The target was a YD repeat-containing protein from Pseudomonadota.

Target sequence, possibly a single domain: MRAMETKASQSLRYFTTYTGVALPFRLVNPIEEAELANRNTFIRASFDESGALIAFDKIVYGEIELSHRYAYDENGTLVGAEIVMPEEEPVVLRFDGAAAVSET

Starting nanobody, numbered sequentially like the target: ELQLVESGGGLVQAGGSLTVSCAASGRAFRVLPMGWSRQAPGKERELVAGINPDGDTKYADTVKGRFTISRDNAKNTLYLQMNSLKPEDTAMYYCAALGSNGGRIKPAYWGQGTQVTVSG

Predicted starting complex, target first:
Amino acid sequence: MRAMETKASQSLRYFTTYTGVALPFRLVNPIEEAELANRNTFIRASFDESGALIAFDKIVYGEIELSHRYAYDENGTLVGAEIVMPEEEPVVLRFDGAAAVSET
Amino acid sequence: ELQLVESGGGLVQAGGSLTVSCAASGRAFRVLPMGWSRQAPGKERELVAGINPDGDTKYADTVKGRFTISRDNAKNTLYLQMNSLKPEDTAMYYCAALGSNGGRIKPAYWGQGTQVTVSG
Repeated sequence: MRAMETKASQSLRYFTTYTGVALPFRLVNPIEEAELANRNTFIRASFDESGALIAFDKIVYGEIELSHRYAYDENGTLVGAEIVMPEEEPVVLRFDGAAAVSET
Repeated sequence: ELQLVESGGGLVQAGGSLTVSCAASGRAFRVLPMGWSRQAPGKERELVAGINPDGDTKYADTVKGRFTISRDNAKNTLYLQMNSLKPEDTAMYYCAALGSNGGRIKPAYWGQGTQVTVSG
């Protein structure tokens, strides 16, 4: 019996681009890994088991031009992002809801 | 570190126009989705407009058609042009980087704000 090594909780998915006016960006136009050979630009992404976007890389000519990593709390609320560009220091953002306490 | 300073607020008559600006420090501005929120006394803060690095925009229904958000990545500056102003637009206006939480947009950081007061 062959070992079951196909389980990948962090399996990669691929897309052509992203959109959105807030983080996390929404990735659009999913593509199959086999299609990557014919593309100079694509998005490589990972999701957790609940379907939340954990991270993506924008790949251009085989190099990472932009990376995002997202952190979520136990309720699935975005609380942080790390953004990396080549030759730049990482940018770390916090989105804690305390900032929106205009409530009562 | 990203630091944000709003300016350009003031007193304006209903029906008038005003532009507020946000100066950002740091290179991250050009890769972040940015926006304006506002808070009137005794009210919850609300998102007014957002814009991503590629220029895609989103507006609250209450301002759509009257307000225009824009950015100048070379100058690290975010703008909000406000036309056809109403007394209900009176608020402190804040700029911020934008995150999303269950359909609500939350600012990641904001400065001290700039007051817009619409009389009449």

All structures and outcomes here were predicted by computer, and none was checked by experiment.

The first variant carried L32I in CDR1 of the binder, where the leucine rested against target I83 and L93. The calculation favored the replacement, and this design became the current lead. I32 kept only the L93 contact, but binder V31 now reached target V91 in place of binder A28, and binder R27 traded its salt bridge with target E88 for hydrogen bonds to the backbone of E89 and P90. Isoleucine is similarly hydrophobic but branches closer to the backbone, which may have seated the loop better.

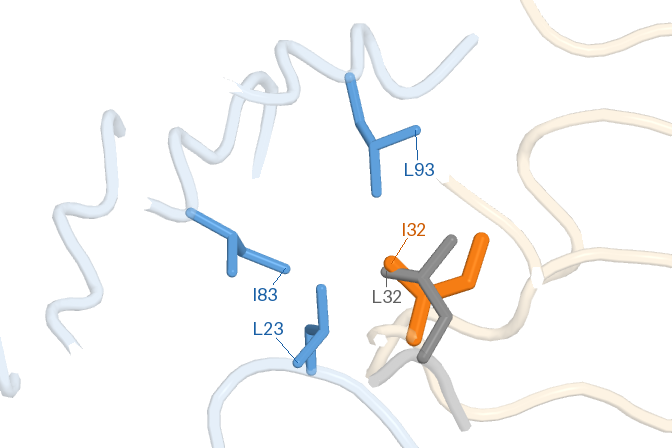
L32I beside target L23, I83 and L93, with the old side chain in gray, the new one in orange and target residues in blue. Each close-up shows one of several predicted models, with close polar atoms joined by dashes; some don't hold up in repeat predictions, and the text doesn't count them.

In CDR2, D56N removed the charge from an aspartate that only grazed target T19 and V21. This variant was disfavored. N56 stayed in marginal contact with V21, while in CDR1 the hydrogen bonds of R27 and the salt bridge of R30 were lost. The local contacts did not explain those changes in another loop.

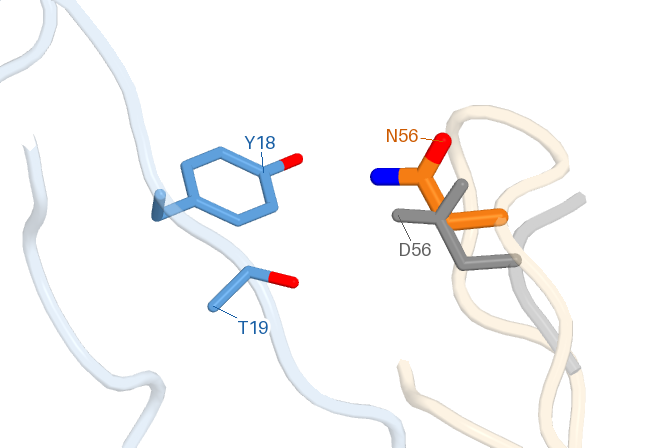
D56N with target Y18 and T19.

R30N replaced the CDR1 arginine that formed a salt bridge with target E88. The calculation disfavored it. N30 made no lasting contact, and binder R27 gave up its hydrogen bonds to target E89 and P90 to engage M85, P86 and E88. A short, neutral asparagine probably could not stand in for a long, positive side chain facing a glutamate.

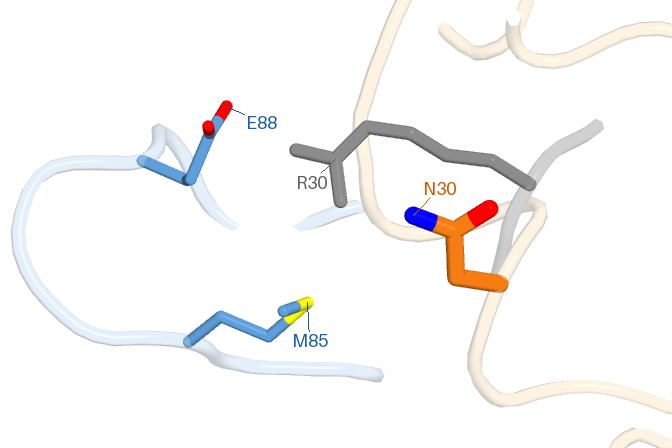
R30N with target M85 and E88.

The next variant combined I105F, K106G and P107A in CDR3. Binder I105 lay against target A22, K106 brushed target T77, D96, G97 and V101, and P107 leaned on target V101. Together the replacements were disfavored. F105 contacted both A22 and V101, but G106 only skimmed target F95, and A107 did the same at F95 and D96. Binder V31 also lost target V91, and binder N52 lost target F25. No single replacement could be blamed from this variant.

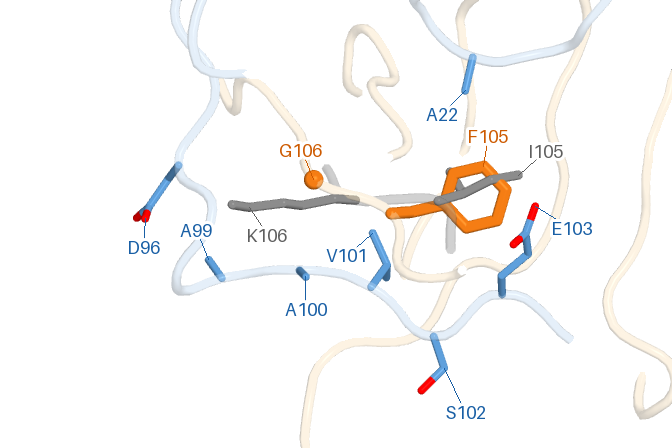
I105F and K106G with target A22, D96 and A99 through E103.

Binder D54 in CDR2 sat against target Y18 and formed a hydrogen bond with it. Its replacement, D54S, was disfavored by the calculation. The serine held no stable contact, the binder shifted on the target, and binder R27 lost its hydrogen bonds to the target backbone. Serine can form hydrogen bonds too, but it may have been too short to reach the tyrosine.

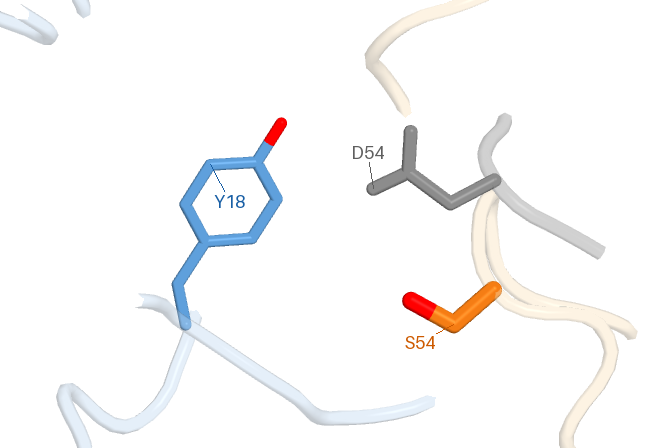
D54S with target Y18.

G50V added a side chain in CDR2, where the glycine lay just within reach of target V21. The variant was strongly disfavored. The binder could no longer be placed reliably on the target, so there were no new contacts to interpret. One possibility is that the branched valine took up space needed by V21.

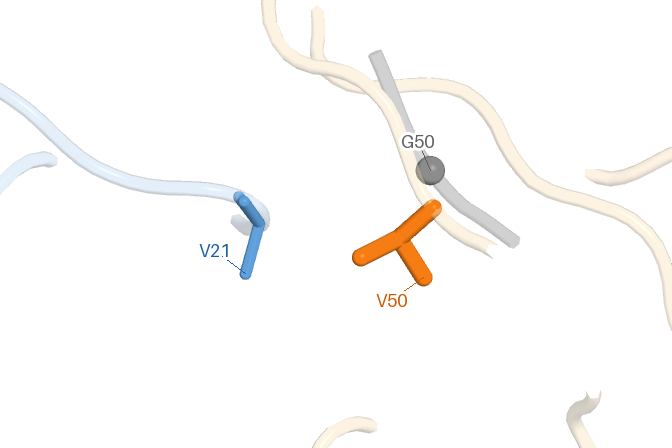
G50V with target V21.

Also in CDR2, N52M replaced an asparagine that hydrogen-bonded to the backbone of target G20 and rested on target F25. The calculation disfavored this by a wide margin. Methionine spread across target Y18, T19, G20, V21 and F25, but the hydrogen bond was gone. Broader contact apparently could not repay the loss of a well-placed polar partner for the target backbone.

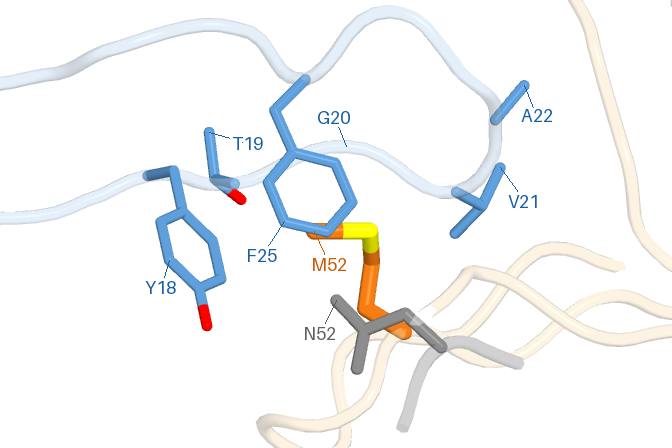
N52M with target Y18 through A22 and F25.

I32E put an acid in CDR1, where the current lead's isoleucine touched target L93. It was heavily disfavored, and the prediction yielded no dependable arrangement of the complex. The likely reason is that a carboxylate pressed against a hydrophobic surface must shed its water without gaining a polar partner.

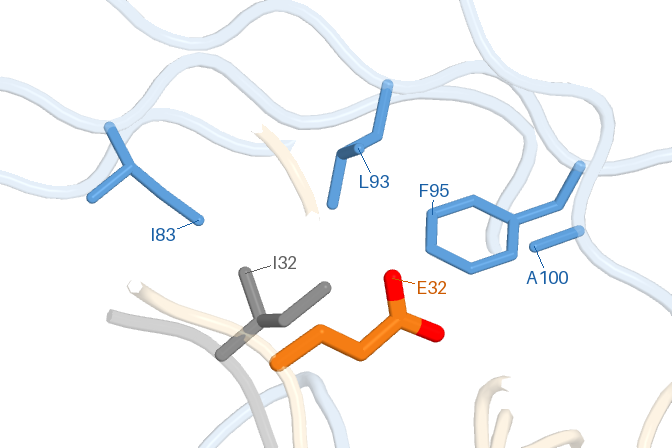
I32E with target I83, L93, F95 and A100.

K58E reversed the charge of a CDR2 residue lying alongside target V21. This replacement was favored and joined L32I in the current lead. E58 still contacted V21, and the only change elsewhere was that binder V31 lost target M85, so the contacts did not account for the gain. Both lysine and glutamate have a nonpolar stretch that can lie against valine, which leaves a wider electrostatic effect as one possibility.

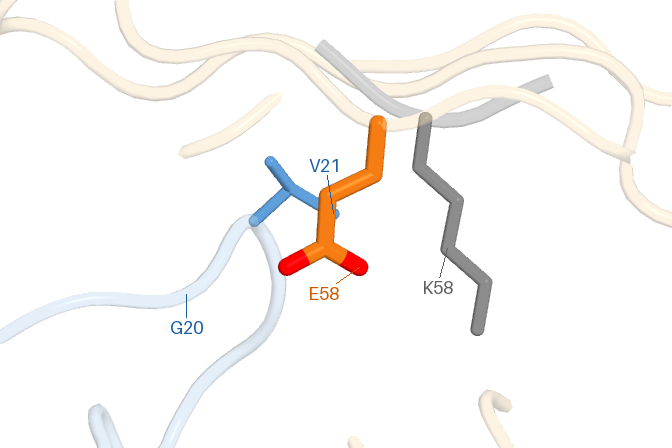
K58E with target G20 and V21.

With D54M, a long nonpolar side chain took the place of the CDR2 aspartate that hydrogen-bonded to target Y18. The calculation strongly disfavored it. Methionine still touched the tyrosine but made no hydrogen bond, and the binder moved on the target. Serine had also produced a shift, suggesting that the bond from D54 helped fix the binder's orientation.

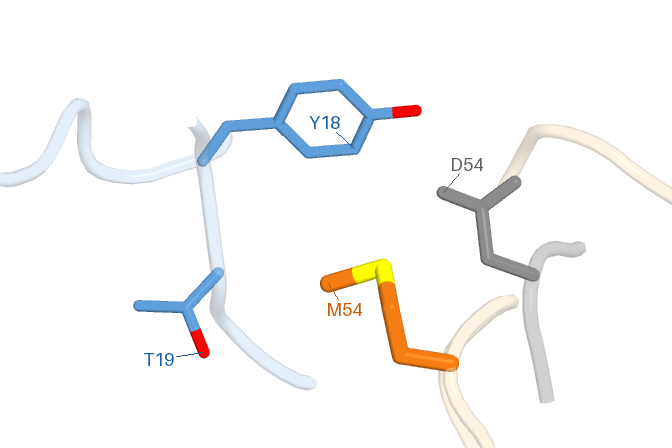
D54M with target Y18 and T19.

Another variant joined P33Y in CDR1 with G50M and E58T in CDR2. Binder P33 nestled among target V21, A22, L23 and F25, while G50 grazed V21 and E58 rested against it. The combination was strongly disfavored, with no trustworthy placement of the binder. Larger side chains at positions 33 and 50 could have crowded the target loop around V21, although the effects of the three replacements could not be separated.

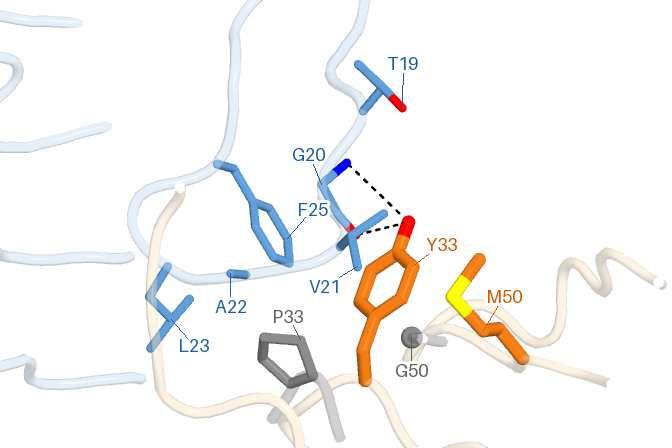
P33Y and G50M with target T19 through L23 and F25.

A108F enlarged a CDR3 alanine that contacted target F95. The calculation favored the variant, making it the current lead with L32I and K58E retained. F108 reached target L93 and A100 as well as F95. Binder I32 lost its contact with L93, and binder N101 its hydrogen bond to target T77. The ring probably covered enough additional hydrophobic surface to outweigh those losses.

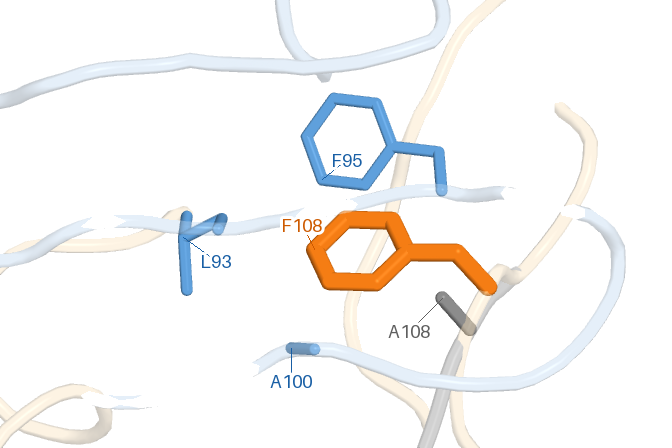
A108F with target L93, F95 and A100.

P107A was then tried alone, at a CDR3 proline that had no persistent target contact in the current lead. It was neither favored nor disfavored, and was not kept. A107 lightly brushed target A98, A99 and V101, and binder N101 regained its hydrogen bond to target T77. These changes seemingly added little overall.

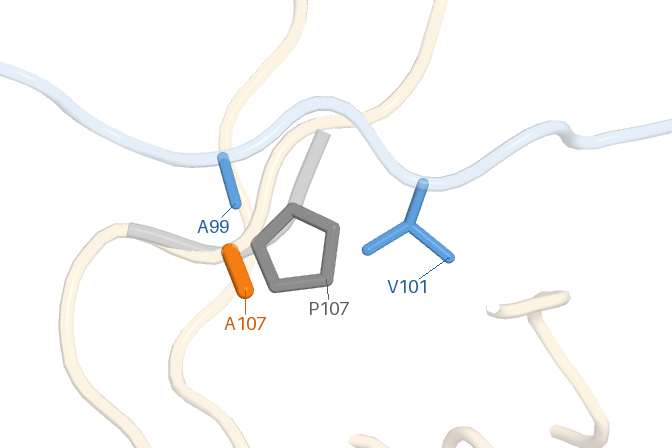
P107A with target A99 and V101.

K106G removed the neighboring CDR3 side chain, which likewise had no stable partner on the target. The calculation was essentially indifferent, so the lysine stayed. Glycine made no lasting contact either, consistent with a position that contributed little in this design.

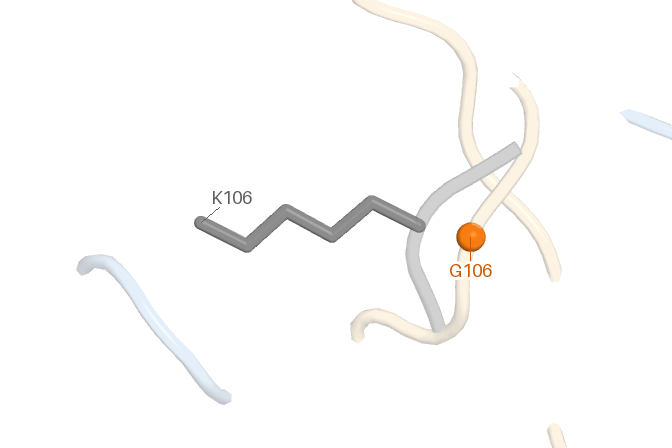
K106G, with no target residue near enough to be drawn.

Earlier in CDR3, G99L replaced a glycine in faint contact with target A22 and L23. The variant came out about level with the current lead and was not adopted. Leucine settled against target L23 and F95, a chemically reasonable match, and the contacts did not reveal why it brought no gain.

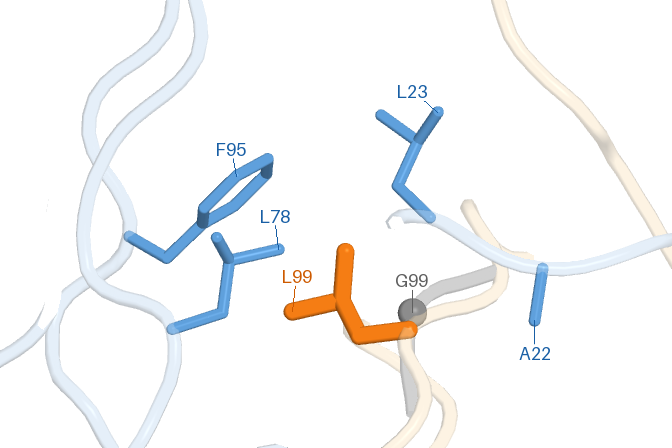
G99L with target A22, L23, L78 and F95.

T57L changed a CDR2 threonine that skimmed target V21. The calculation showed no clear preference, and the threonine remained. Leucine touched V21 just as lightly, while binder F108 lost target A100. The position was probably too peripheral to profit from a more hydrophobic side chain.

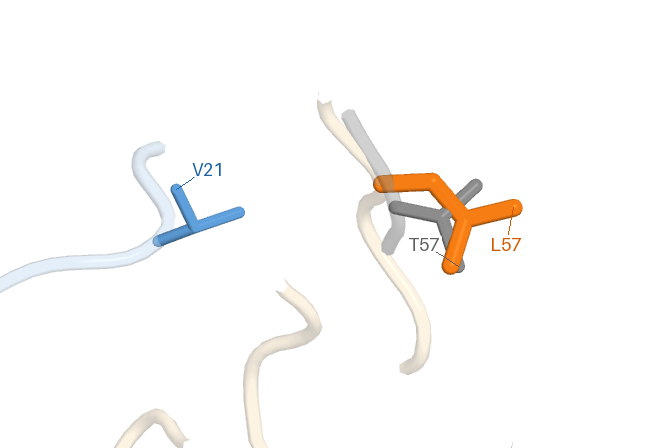
T57L with target V21.

N52I substituted a branched hydrocarbon side chain for the CDR2 amide that bonded to the backbone of target G20 and lay against F25. It was disfavored by a large margin. I52 contacted target Y18, V21 and F25, but its side chain could not form a hydrogen bond. Two differently shaped nonpolar residues had now fared alike here, pointing to the missing bond as the common cause.

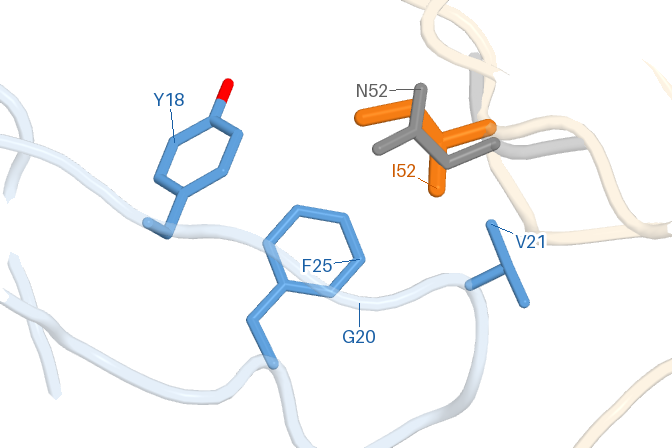
N52I with target Y18, G20, V21 and F25.

G50L placed leucine at the CDR2 glycine on the edge of target V21. The calculation heavily disfavored the replacement. Leucine did contact V21, but binder L98 lost its own contact with that valine, and binder F108 lost target A100. Taken with G50V, this suggested that bulk at position 50 disturbed the fit around V21.

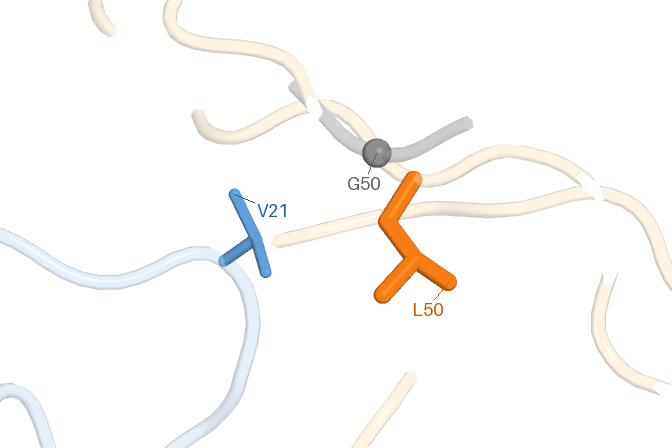
G50L with target V21.

G99L, I105F and P107A were combined in CDR3. In the current lead, G99 grazed target A22 and L23, I105 rested on A22, and P107 had no regular partner. This variant was favored by the calculation, and all three replacements were kept. L99 lay against target L23 and F95, and F105 against target V21 and A22. The backbone of F105 hydrogen-bonded to target S102 and to the backbone of V101, while that of A107 paired with the backbone of target A99.

The binder's framework joined in, with R45 touching target V101 and L47 forming a backbone hydrogen bond to it, although binder E44 came close to the like charge of target E103. The replacements may have cooperated to hold the target's C-terminal tail along the binder. None could take sole credit: G99L and P107A had each been neutral alone, and I105F had appeared only in a disfavored combination on an earlier lead.

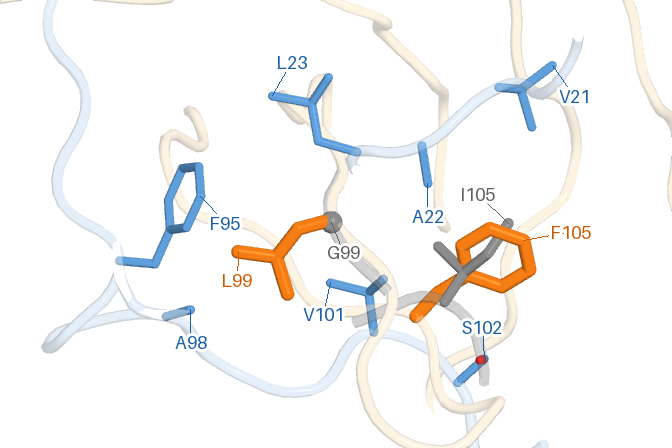
I105F and G99L with target V21, A22, L23, F95, A98, V101 and S102.

That variant was the best overall and was strongly favored over the starting nanobody, with a confidently predicted interface. It carried L32I, K58E, G99L, I105F, P107A and A108F.

Final sequence: ELQLVESGGGLVQAGGSLTVSCAASGRAFRVIPMGWSRQAPGKERELVAGINPDGDTEYADTVKGRFTISRDNAKNTLYLQMNSLKPEDTAMYYCAALLSNGGRFKAFYWGQGTQVTVSG

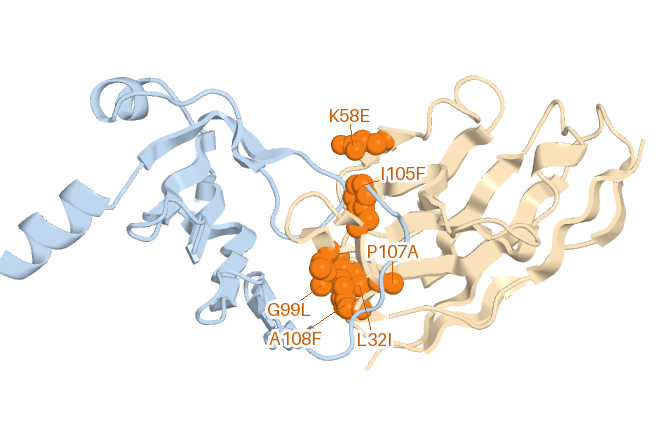
The whole final complex, with the target in pale blue, the binder in pale orange and side chains that differ from the start as orange spheres.

Around the target segment from Y18 to F25, the predictions favored a close fit with specific hydrogen bonds. That meant keeping binder N52 for the backbone of target G20, binder D54 for target Y18, and glycine at binder position 50 beside target V21. Binder P33 sat against this segment, while the backbones of binder L98 and S100 paired with that of target L23. Glutamate was preferred to lysine at binder position 58, for reasons that remained unclear.

Near target I83, L93 and F95, the predictions favored hydrophobic binder side chains, namely isoleucine at 32 and phenylalanine at 108, with arginine at 30 facing target E88. In CDR3, L99, F105 and A107 were favored as a set, accompanied by backbone hydrogen bonds to the target's tail. Single replacements at binder positions 57 and 106 made little difference.

The binder changes to avoid, by these predictions, were above all bulk at 50, nonpolar side chains at 52 or 54, and an acid at 32. Serine at 54 and asparagine at 30 or 56 were also disfavored. Added hydrophobic contact was favored in some places where the target was nonpolar, but not where it cost the hydrogen bond of binder N52 or D54.